Student: How does a binder grip a mostly helical surface where greasy side chains lie among charged ones? The target is a Rhodobacterales toxin-antitoxin system antitoxin component of the TIGR02293 family.

Its sequence, possibly a single domain, is: MTSVFQLVDWIGAGIPQEAVFRLANRLSSPSRELFTQAFDVDPHASTLSKHTLQPFEGDALIRVACVLVRSTEIFGSEELAEEFMARKNMTLRDGRPILMAIQSCVGFSLVMDVLTRIETGVTP

The starting 93-residue minibinder is: MSKEERIDRILEEAEEFGELLEYYVYIHAANDETYEAGREEMRRLLREGEEAFLAELDADDEVDEEARERLREIFEEQARMLDRLFDLFEPEN

A model of the two together, with the target as the first chain:
């Protein structure tokens, strides 16, 4: 089993900034524009910068990636998942799921709850 | 500690193990030089982790097959999620 100290070393190394560019490249409009605006990412920026993300930035990146993976699983295609992620949602007080996931852990939890209710057929 | 409380703690620790491995994905998957090796190592860590947690679960004289199946389900879901996260960061040709 991987020791706790080994995992602490991984967390301390930080998530490379390249991860933001890679996720942005997997998204399509309008999700991509919403994502890059929220992370203040220049799509033409050089990848030669070897900076790592601040912890709060890494956490936000993880949240978006998880919502995308989970949405794709539930809706059956990345196209439908991105439509869900980018569209204002009444259950989320007209919040856009992708932005809610970026902005806070609470927003992320609300998005994941919506996805769980969709999967199980329970309406809000 | 009761048997059920011990089992619940082991299952909770298994879920936490998977959450910590998510950082491994982002640290290594975003680098073309480490992508394939990192993905292979993640699969190894999941496999070894499942084996270790199963051994801990079976440490008592009584085997609880329901608990064993629950543990396997946790690791199967973790493996599926982590593989899909690696797919998001797959290098372009």
């Amino acid at each position: 089993m991987t020791s706790v100290f080994q995992l602490v070393d991984w967390i301390g190394a930080g998530i490379p900034q390249e991860a933001v560019f890679r996720l942005a490249n997997r998204l399509s409009s309008p999700s991509r524009e919403l994502f890059t605006q929220a992370f203040d990412v220049d799509p033409h920026a050089s990848t030669l910068s070897k900076h790592t993300l601040q912890p709060f930035e890494g956490d936000a990146l993880i949240r978006v990636a998880c919502v995308l993976v989970r949405s794709t699983e539930i809706f059956g295609s990345e196209e439908l998942a991105e439509e869900f992620m980018a569209r204002k949602n009444m259950t989320l007080r007209d919040g856009r799921p992708i932005l809610m996931a970026i902005q806070s852990c609470v927003g992320f939890s609300l998005v994941m709850d919506v996805l769980t209710r969709i999967e199980t057929g329970v309406t809000p | 500690m009761s048997k059920e409380e011990r089992i619940d703690r082991i299952l909770e620790e298994a879920e936490e193990f998977g959450e910590l491995l998510e950082y491994y994905v982002y640290i290594h998957a975003a680098n073309d030089e480490t992508y394939e090796a990192g993905r292979e190592e993640m699969r190894r860590l999941l496999r070894e982790g499942e084996e270790a947690f199963l051994a801990e679960l079976d440490a008592d004289d009584e085997v609880d097959e329901e608990a064993r199946e629950r543990l396997r389900e946790i690791f199967e879901e973790q493996a599926r999620m982590l593989d899909r996260l690696f797919d998001l960061f797959e290098p372009e040709n």

Tutor: In general, it must cover the nonpolar surface while leaving charges near water or a partner. All the structures and binding effects here come from computation, not measurement.

Student: What is the verdict on changing the binder's isoleucine 27 to glutamate, glycine 38 to alanine and isoleucine 74 to arginine?

Tutor: Beneficial, by prediction, so this design becomes the current lead. Ile27 rests against the target's Trp10, whereas Glu27 lies along target Ile11, Gly14 and Ile15 and hydrogen-bonds to the backbone of Gly12 and Gly14. That may outweigh the hydrogen bonds lost by binder Tyr23 and Ala30. The other replacements make no lasting target contact, but could still contribute.

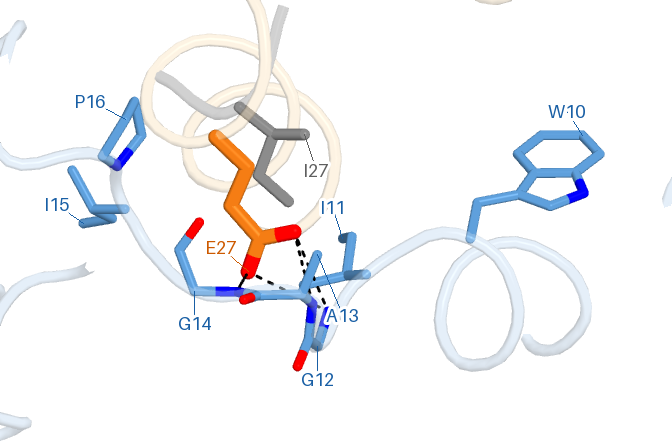
Isoleucine 27 to glutamate, with the old side chain gray, the new one orange, and target residues including Trp10, Gly12 and Gly14 blue. Only one of the repeated predictions is pictured each time, with dashes for its possible hydrogen bonds; the text counts only contacts that most of the models share.

Student: How do leucine 88 to phenylalanine and glutamate 92 to aspartate affect affinity?

Tutor: Predicted affinity falls sharply. In the current lead, Leu88 nestles against target Ala65, Leu68 and Val69, and Glu92 hydrogen-bonds to target Asn25. The variant cannot be placed reliably, so crowding by the ring is only a guess.

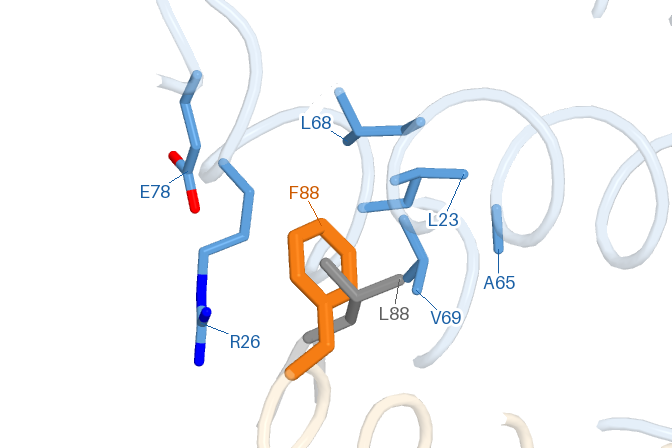
Leucine 88 to phenylalanine, near target Ala65, Leu68 and Val69.

Student: Can I order leucine 20 to valine with glutamate 27 to serine without losing binding?

Tutor: No, binding is expected to drop. Val20 keeps target Leu7 but loses Ile11. Ser27 retains the backbone bond to target Gly14, but not glutamate's packing or its bond to Gly12. Both side chains may be too short here.

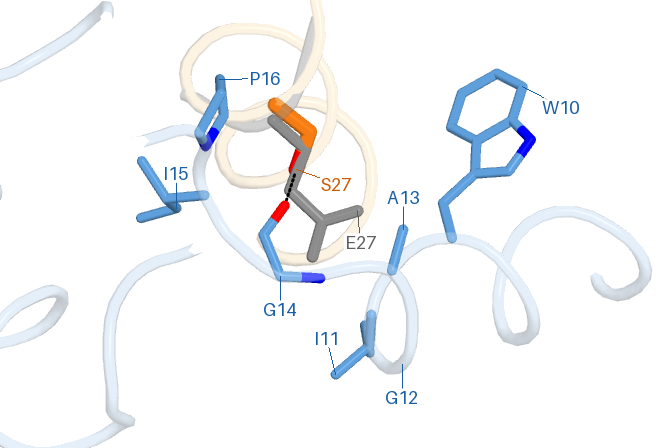
Glutamate 27 to serine, beside target Gly12, Gly14 and Ile15.

Student: Before I order leucine 21 to glutamine, glutamate 27 to aspartate and phenylalanine 89 to tyrosine, do they hurt binding?

Tutor: Yes, modelled binding suffers badly. The replacements alter Leu21, which touches target Leu7, the backbone-binding Glu27, and Phe89, which sits against target Ala19 and Arg22. No trustworthy arrangement emerges to show which is responsible.

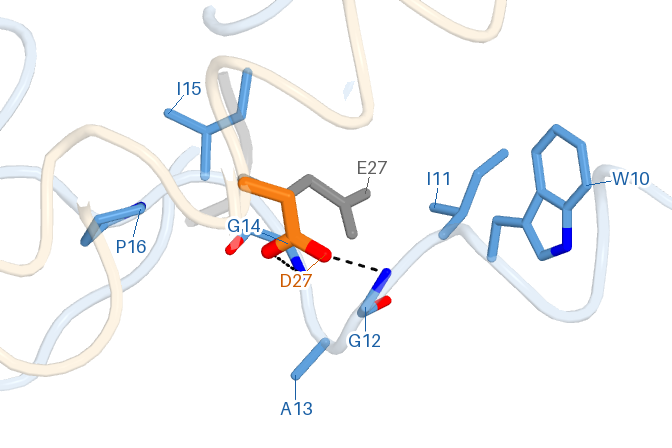
Glutamate 27 to aspartate, alongside target residues Trp10 through Pro16.

Student: Would you expect leucine 20 to isoleucine, phenylalanine 53 to tryptophan and phenylalanine 89 to arginine to loosen the hold?

Tutor: Yes, the predicted hold loosens greatly. In the current lead, Leu20 meets target Leu7 and Ile11, while Phe53 has no regular partner. Swapping Phe89's ring for a positive charge beside target Arg22 could be costly, but the variant's placement is too uncertain to tell.

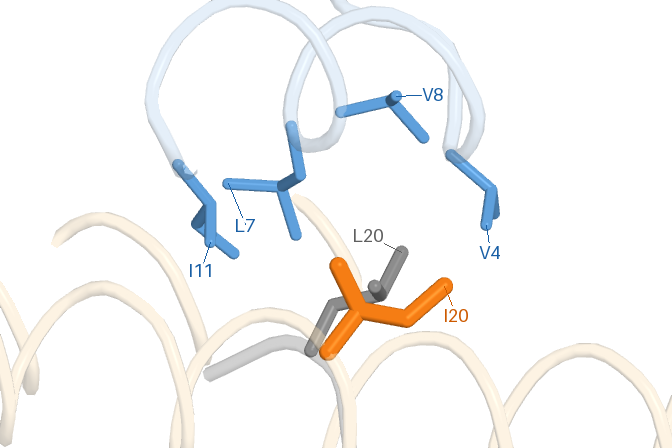
Leucine 20 to isoleucine, overlaid on the earlier design's pose near target Leu7 and Ile11.

Student: Which way does binding move with arginine 84 to lysine and glutamate 92 to proline?

Tutor: Upward in the prediction, and both are carried forward. Lys84 keeps arginine's contact with target Val69 and its salt bridge to Glu73, though it stops packing against Glu73. Pro92 gives up the hydrogen bond to target Asn25 and only grazes Arg22. These contacts do not explain the gain.

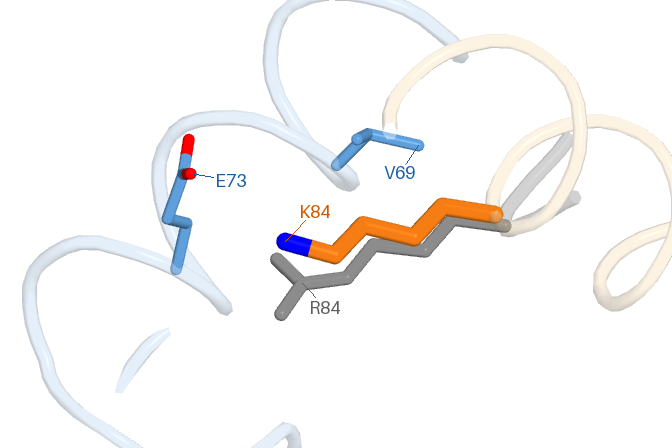
Arginine 84 to lysine, with target Val69 and Glu73.

Student: Your verdict on tyrosine 24 to lysine and tyrosine 26 to alanine?

Tutor: Beneficial, as computed, and both join the current lead. Tyr24 covers target Leu7, Trp10 and Ile11, whereas Lys24 meets Val8 and hydrogen-bonds to Asp9's backbone. Ala26 keeps target Ile15 but releases Ile62 and Ala65. Binder Glu16 and Phe17 now reach target Phe5, so removing the rings may let the binder's first helix settle differently.

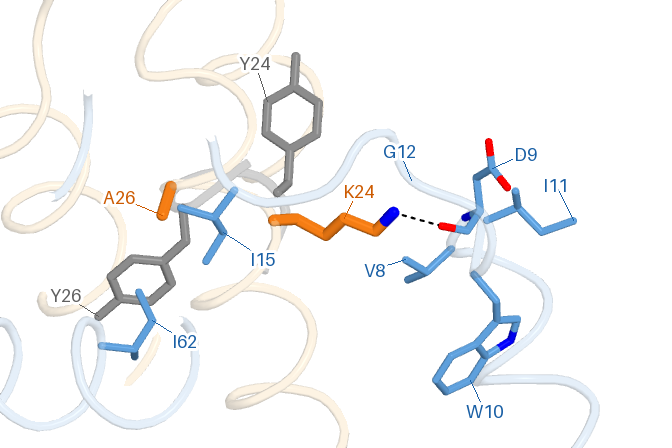
Tyrosine 24 to lysine and tyrosine 26 to alanine, near target Val8, Asp9, Trp10 and Ile15.

Student: What do isoleucine 7 to valine and arginine 9 to glutamate do to affinity?

Tutor: Nothing discernible is predicted, and the current lead stays. Neither position engages the target consistently, before or after.

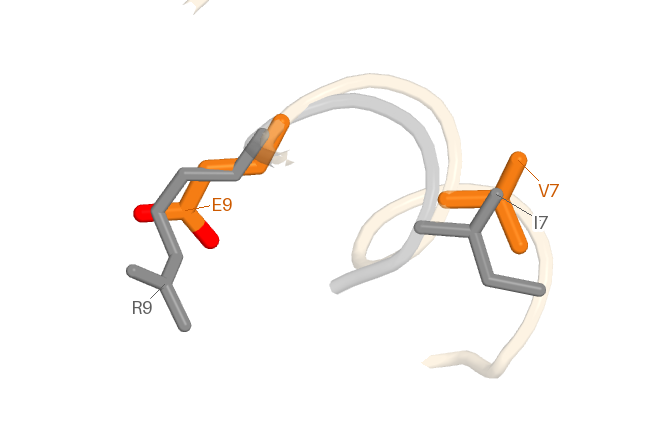
Isoleucine 7 to valine and arginine 9 to glutamate, with no target residue close enough to draw.

Student: Can I safely order phenylalanine 17 to isoleucine, valine 25 to alanine and leucine 45 to isoleucine?

Tutor: No, expect a large drop in binding. Phe17 spans target Val4, Phe5 and Val8, but Ile17 reaches only Val4. Binder residue 45 shifts from target Leu7 and Val8 to Trp10, and residue 25 stays out of contact. Losing the broad ring is a plausible cause, though not an isolated one.

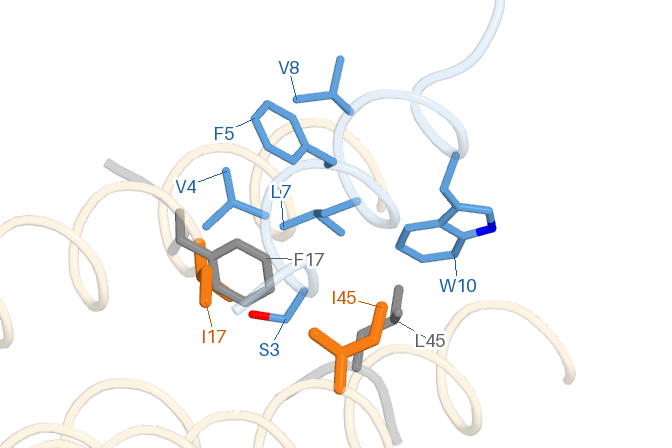
Phenylalanine 17 to isoleucine and leucine 45 to isoleucine, near target Val4, Phe5, Val8 and Trp10.

Student: Before leucine 20 to valine, asparagine 31 to aspartate and methionine 81 to phenylalanine go on the order sheet, do they hurt?

Tutor: Yes, predicted binding suffers heavily. Val20 trades target Phe5 and Trp10 for Val8, and binder residue 31 remains off the interface. Met81 lies across target Cys66, Val69 and Arg70, whereas Phe81 misses Arg70. A flexible chain may follow that helix better than a rigid ring.

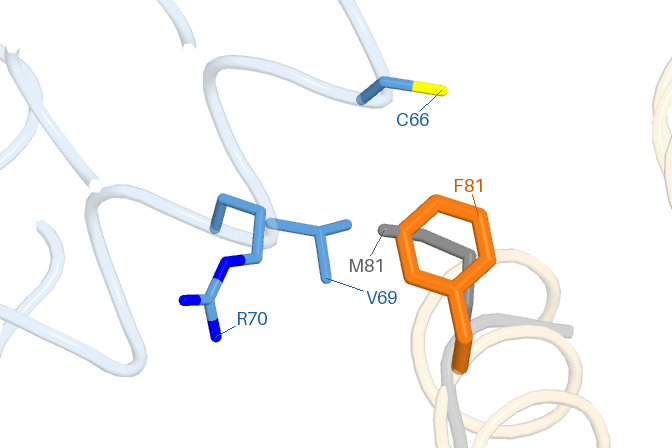
Methionine 81 to phenylalanine, beside target Cys66, Val69 and Arg70.

Student: Would leucine 20 to valine with alanine 26 to glutamine loosen the hold?

Tutor: Yes, it loosens in the model. Val20 keeps target Trp10 but loses Phe5. Gln26 extends beyond target Ile15 to Gly58, Leu61 and Ile62, bonding to Gly58's backbone, yet binder Glu27 loses its grip on target Gly14 and Ile15. The new contacts may come at that neighbour's expense.

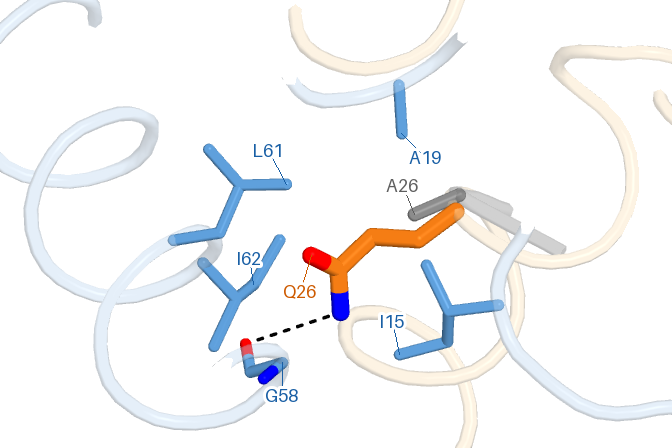
Alanine 26 to glutamine, among target Ile15, Gly58, Leu61 and Ile62.

Student: In which direction do isoleucine 10 to phenylalanine, phenylalanine 17 to isoleucine and alanine 59 to glutamate take binding?

Tutor: Downward, by prediction. Binder residue 10 loses a faint touch on target Met1, and binder residue 59 has no partner either way. Ile17 holds none of the ring's contacts with target Val4, Phe5 and Val8, again suggesting that Phe17 matters.

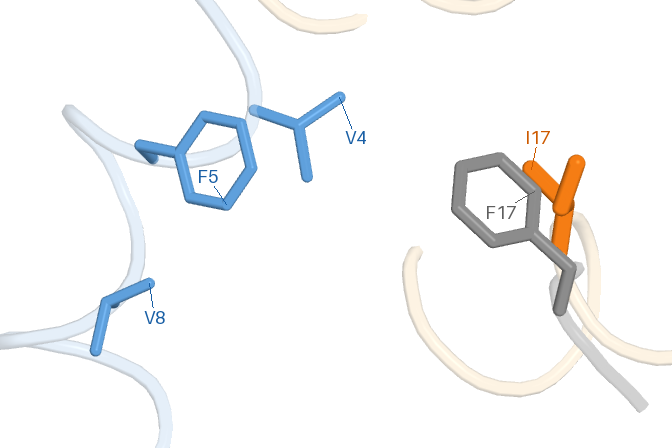
Phenylalanine 17 to isoleucine, with target Val4, Phe5 and Val8.

Student: What is the verdict on leucine 20 to valine, leucine 54 to glutamate and methionine 81 to phenylalanine?

Tutor: Detrimental, as modelled. Val20 keeps target Phe5 without Trp10, Phe81 again misses target Arg70, and binder residue 54 stays clear of the target. Salt bridges form elsewhere, to target Arg22 and Glu73, but apparently do not compensate.

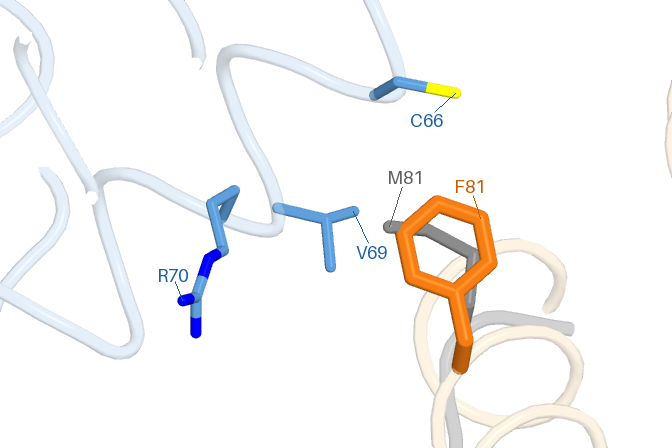
Methionine 81 to phenylalanine, near target Cys66, Val69 and Arg70.

Student: How does affinity respond to leucine 20 to valine with aspartate 83 to glutamate?

Tutor: Computed affinity is about the same, so neither is kept. Val20 exchanges target Phe5 for Val8 and retains Trp10, while binder residue 83 makes no persistent contact. Valine seems tolerable in the current lead, which casts suspicion on the replacements accompanying it in the recent losses.

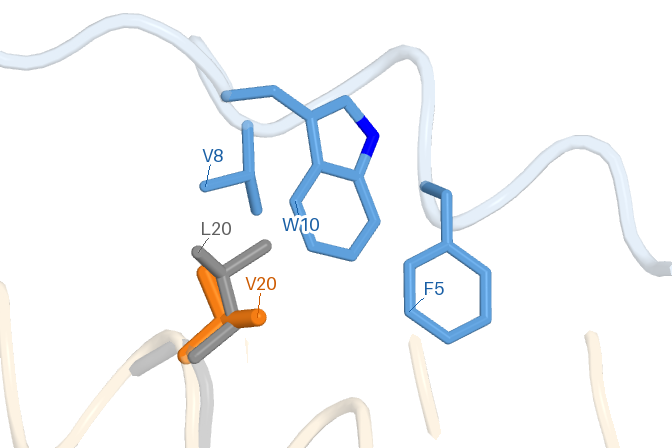
Leucine 20 to valine, beside target Phe5, Val8 and Trp10.

Student: Can I order phenylalanine 17 to isoleucine with leucine 20 to valine without worrying?

Tutor: No, binding is predicted to drop. Ile17 touches target Val4 and Leu7 but gives up Phe5 and Val8, while Val20 leaves target Phe5 and Trp10 and merely brushes Leu7. Together, the smaller side chains probably cover this patch too thinly.

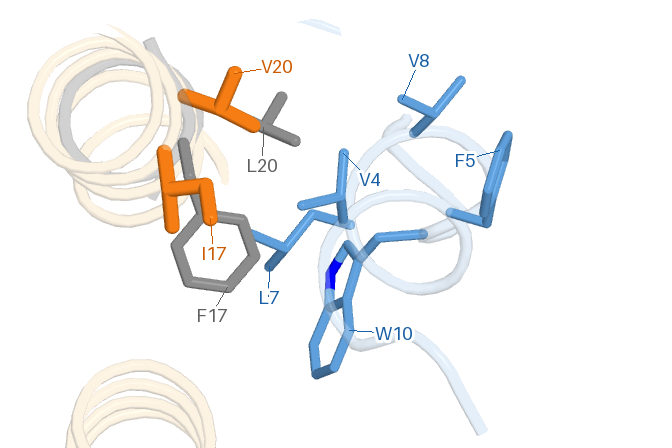
Phenylalanine 17 to isoleucine and leucine 20 to valine, near target Val4, Phe5, Leu7 and Trp10.

Student: Before I order leucine 20 to valine, histidine 28 to serine and leucine 45 to isoleucine, do they hurt binding?

Tutor: No, they are predicted to help, and this design becomes the current lead. Val20 holds target Phe5 and swaps Trp10 for Val8, while Ile45 keeps target Leu7 and Val8 and adds Trp10. Binder Asp32 gains a salt bridge to target Arg22. With Phe17 present, Val20 and Ile45 may complement each other, though binder residue 28, out of contact before and after, could act indirectly.

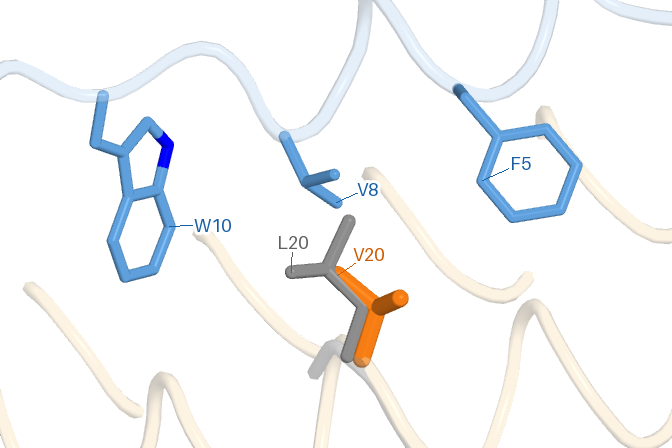
Leucine 20 to valine, with target Phe5, Val8 and Trp10.

Student: Would you expect lysine 24 to tyrosine, alanine 26 to tryptophan and leucine 88 to aspartate to loosen the hold?

Tutor: Yes, the computed hold is far weaker. In the current lead, Lys24 touches target Trp10, Ala26 touches target Ile15, and Leu88 meets target Arg26, Ala65, Leu68 and Val69. The variant has no dependable placement, but tryptophan could crowd the interface, and aspartate would bring charge to a largely nonpolar patch.

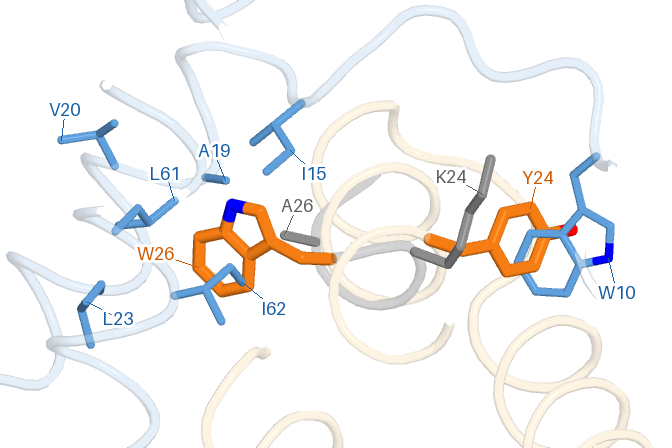
Lysine 24 to tyrosine and alanine 26 to tryptophan, overlaid on the earlier design's pose near target Trp10, Ile15 and Ile62.

Student: Which design comes out best overall?

Tutor: The one that adds Val20, Ser28 and Ile45 to the retained Lys24, Ala26, Glu27, Ala38, Arg74, Lys84 and Pro92. It is predicted to bind far better than the start, with a confidently modelled interface.

Its sequence is: MSKEERIDRILEEAEEFGEVLEYKVAESAANDETYEAAREEMRRILREGEEAFLAELDADDEVDEEARERLRERFEEQARMLDKLFDLFEPPN

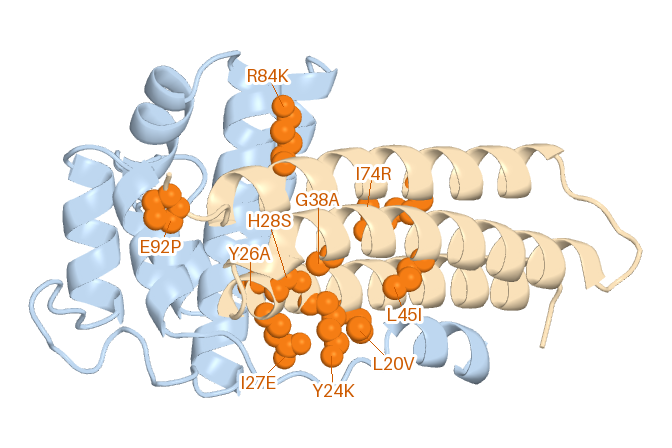
The whole final complex, with the target pale blue, the binder pale orange, and side chains that differ from the start as orange spheres.

Student: So what does this target want from a binder?

Tutor: The predictions favor nonpolar cover for the target's Val4, Phe5, Leu7, Val8 and Trp10, supplied by an aromatic ring at binder position 17 and aliphatic side chains at 20 and 45. They favor lysine at 24 paired with a small residue at 26, and glutamate at 27 against target Gly14 and Ile15.

On the binder's third helix, they favor flexible Met81 along target Cys66, Val69 and Arg70, with Leu88 and Phe89 around target Ala65. Binder Asp32 and Arg80 provide opposite charges for target Arg22 and Glu73.

They disfavor designs with isoleucine at binder position 17, bulk at 26, a shorter side chain at 27, phenylalanine at 81, or the replacements tried at 88 and 89. Because those changes all arrive alongside others, each individual preference remains an inference.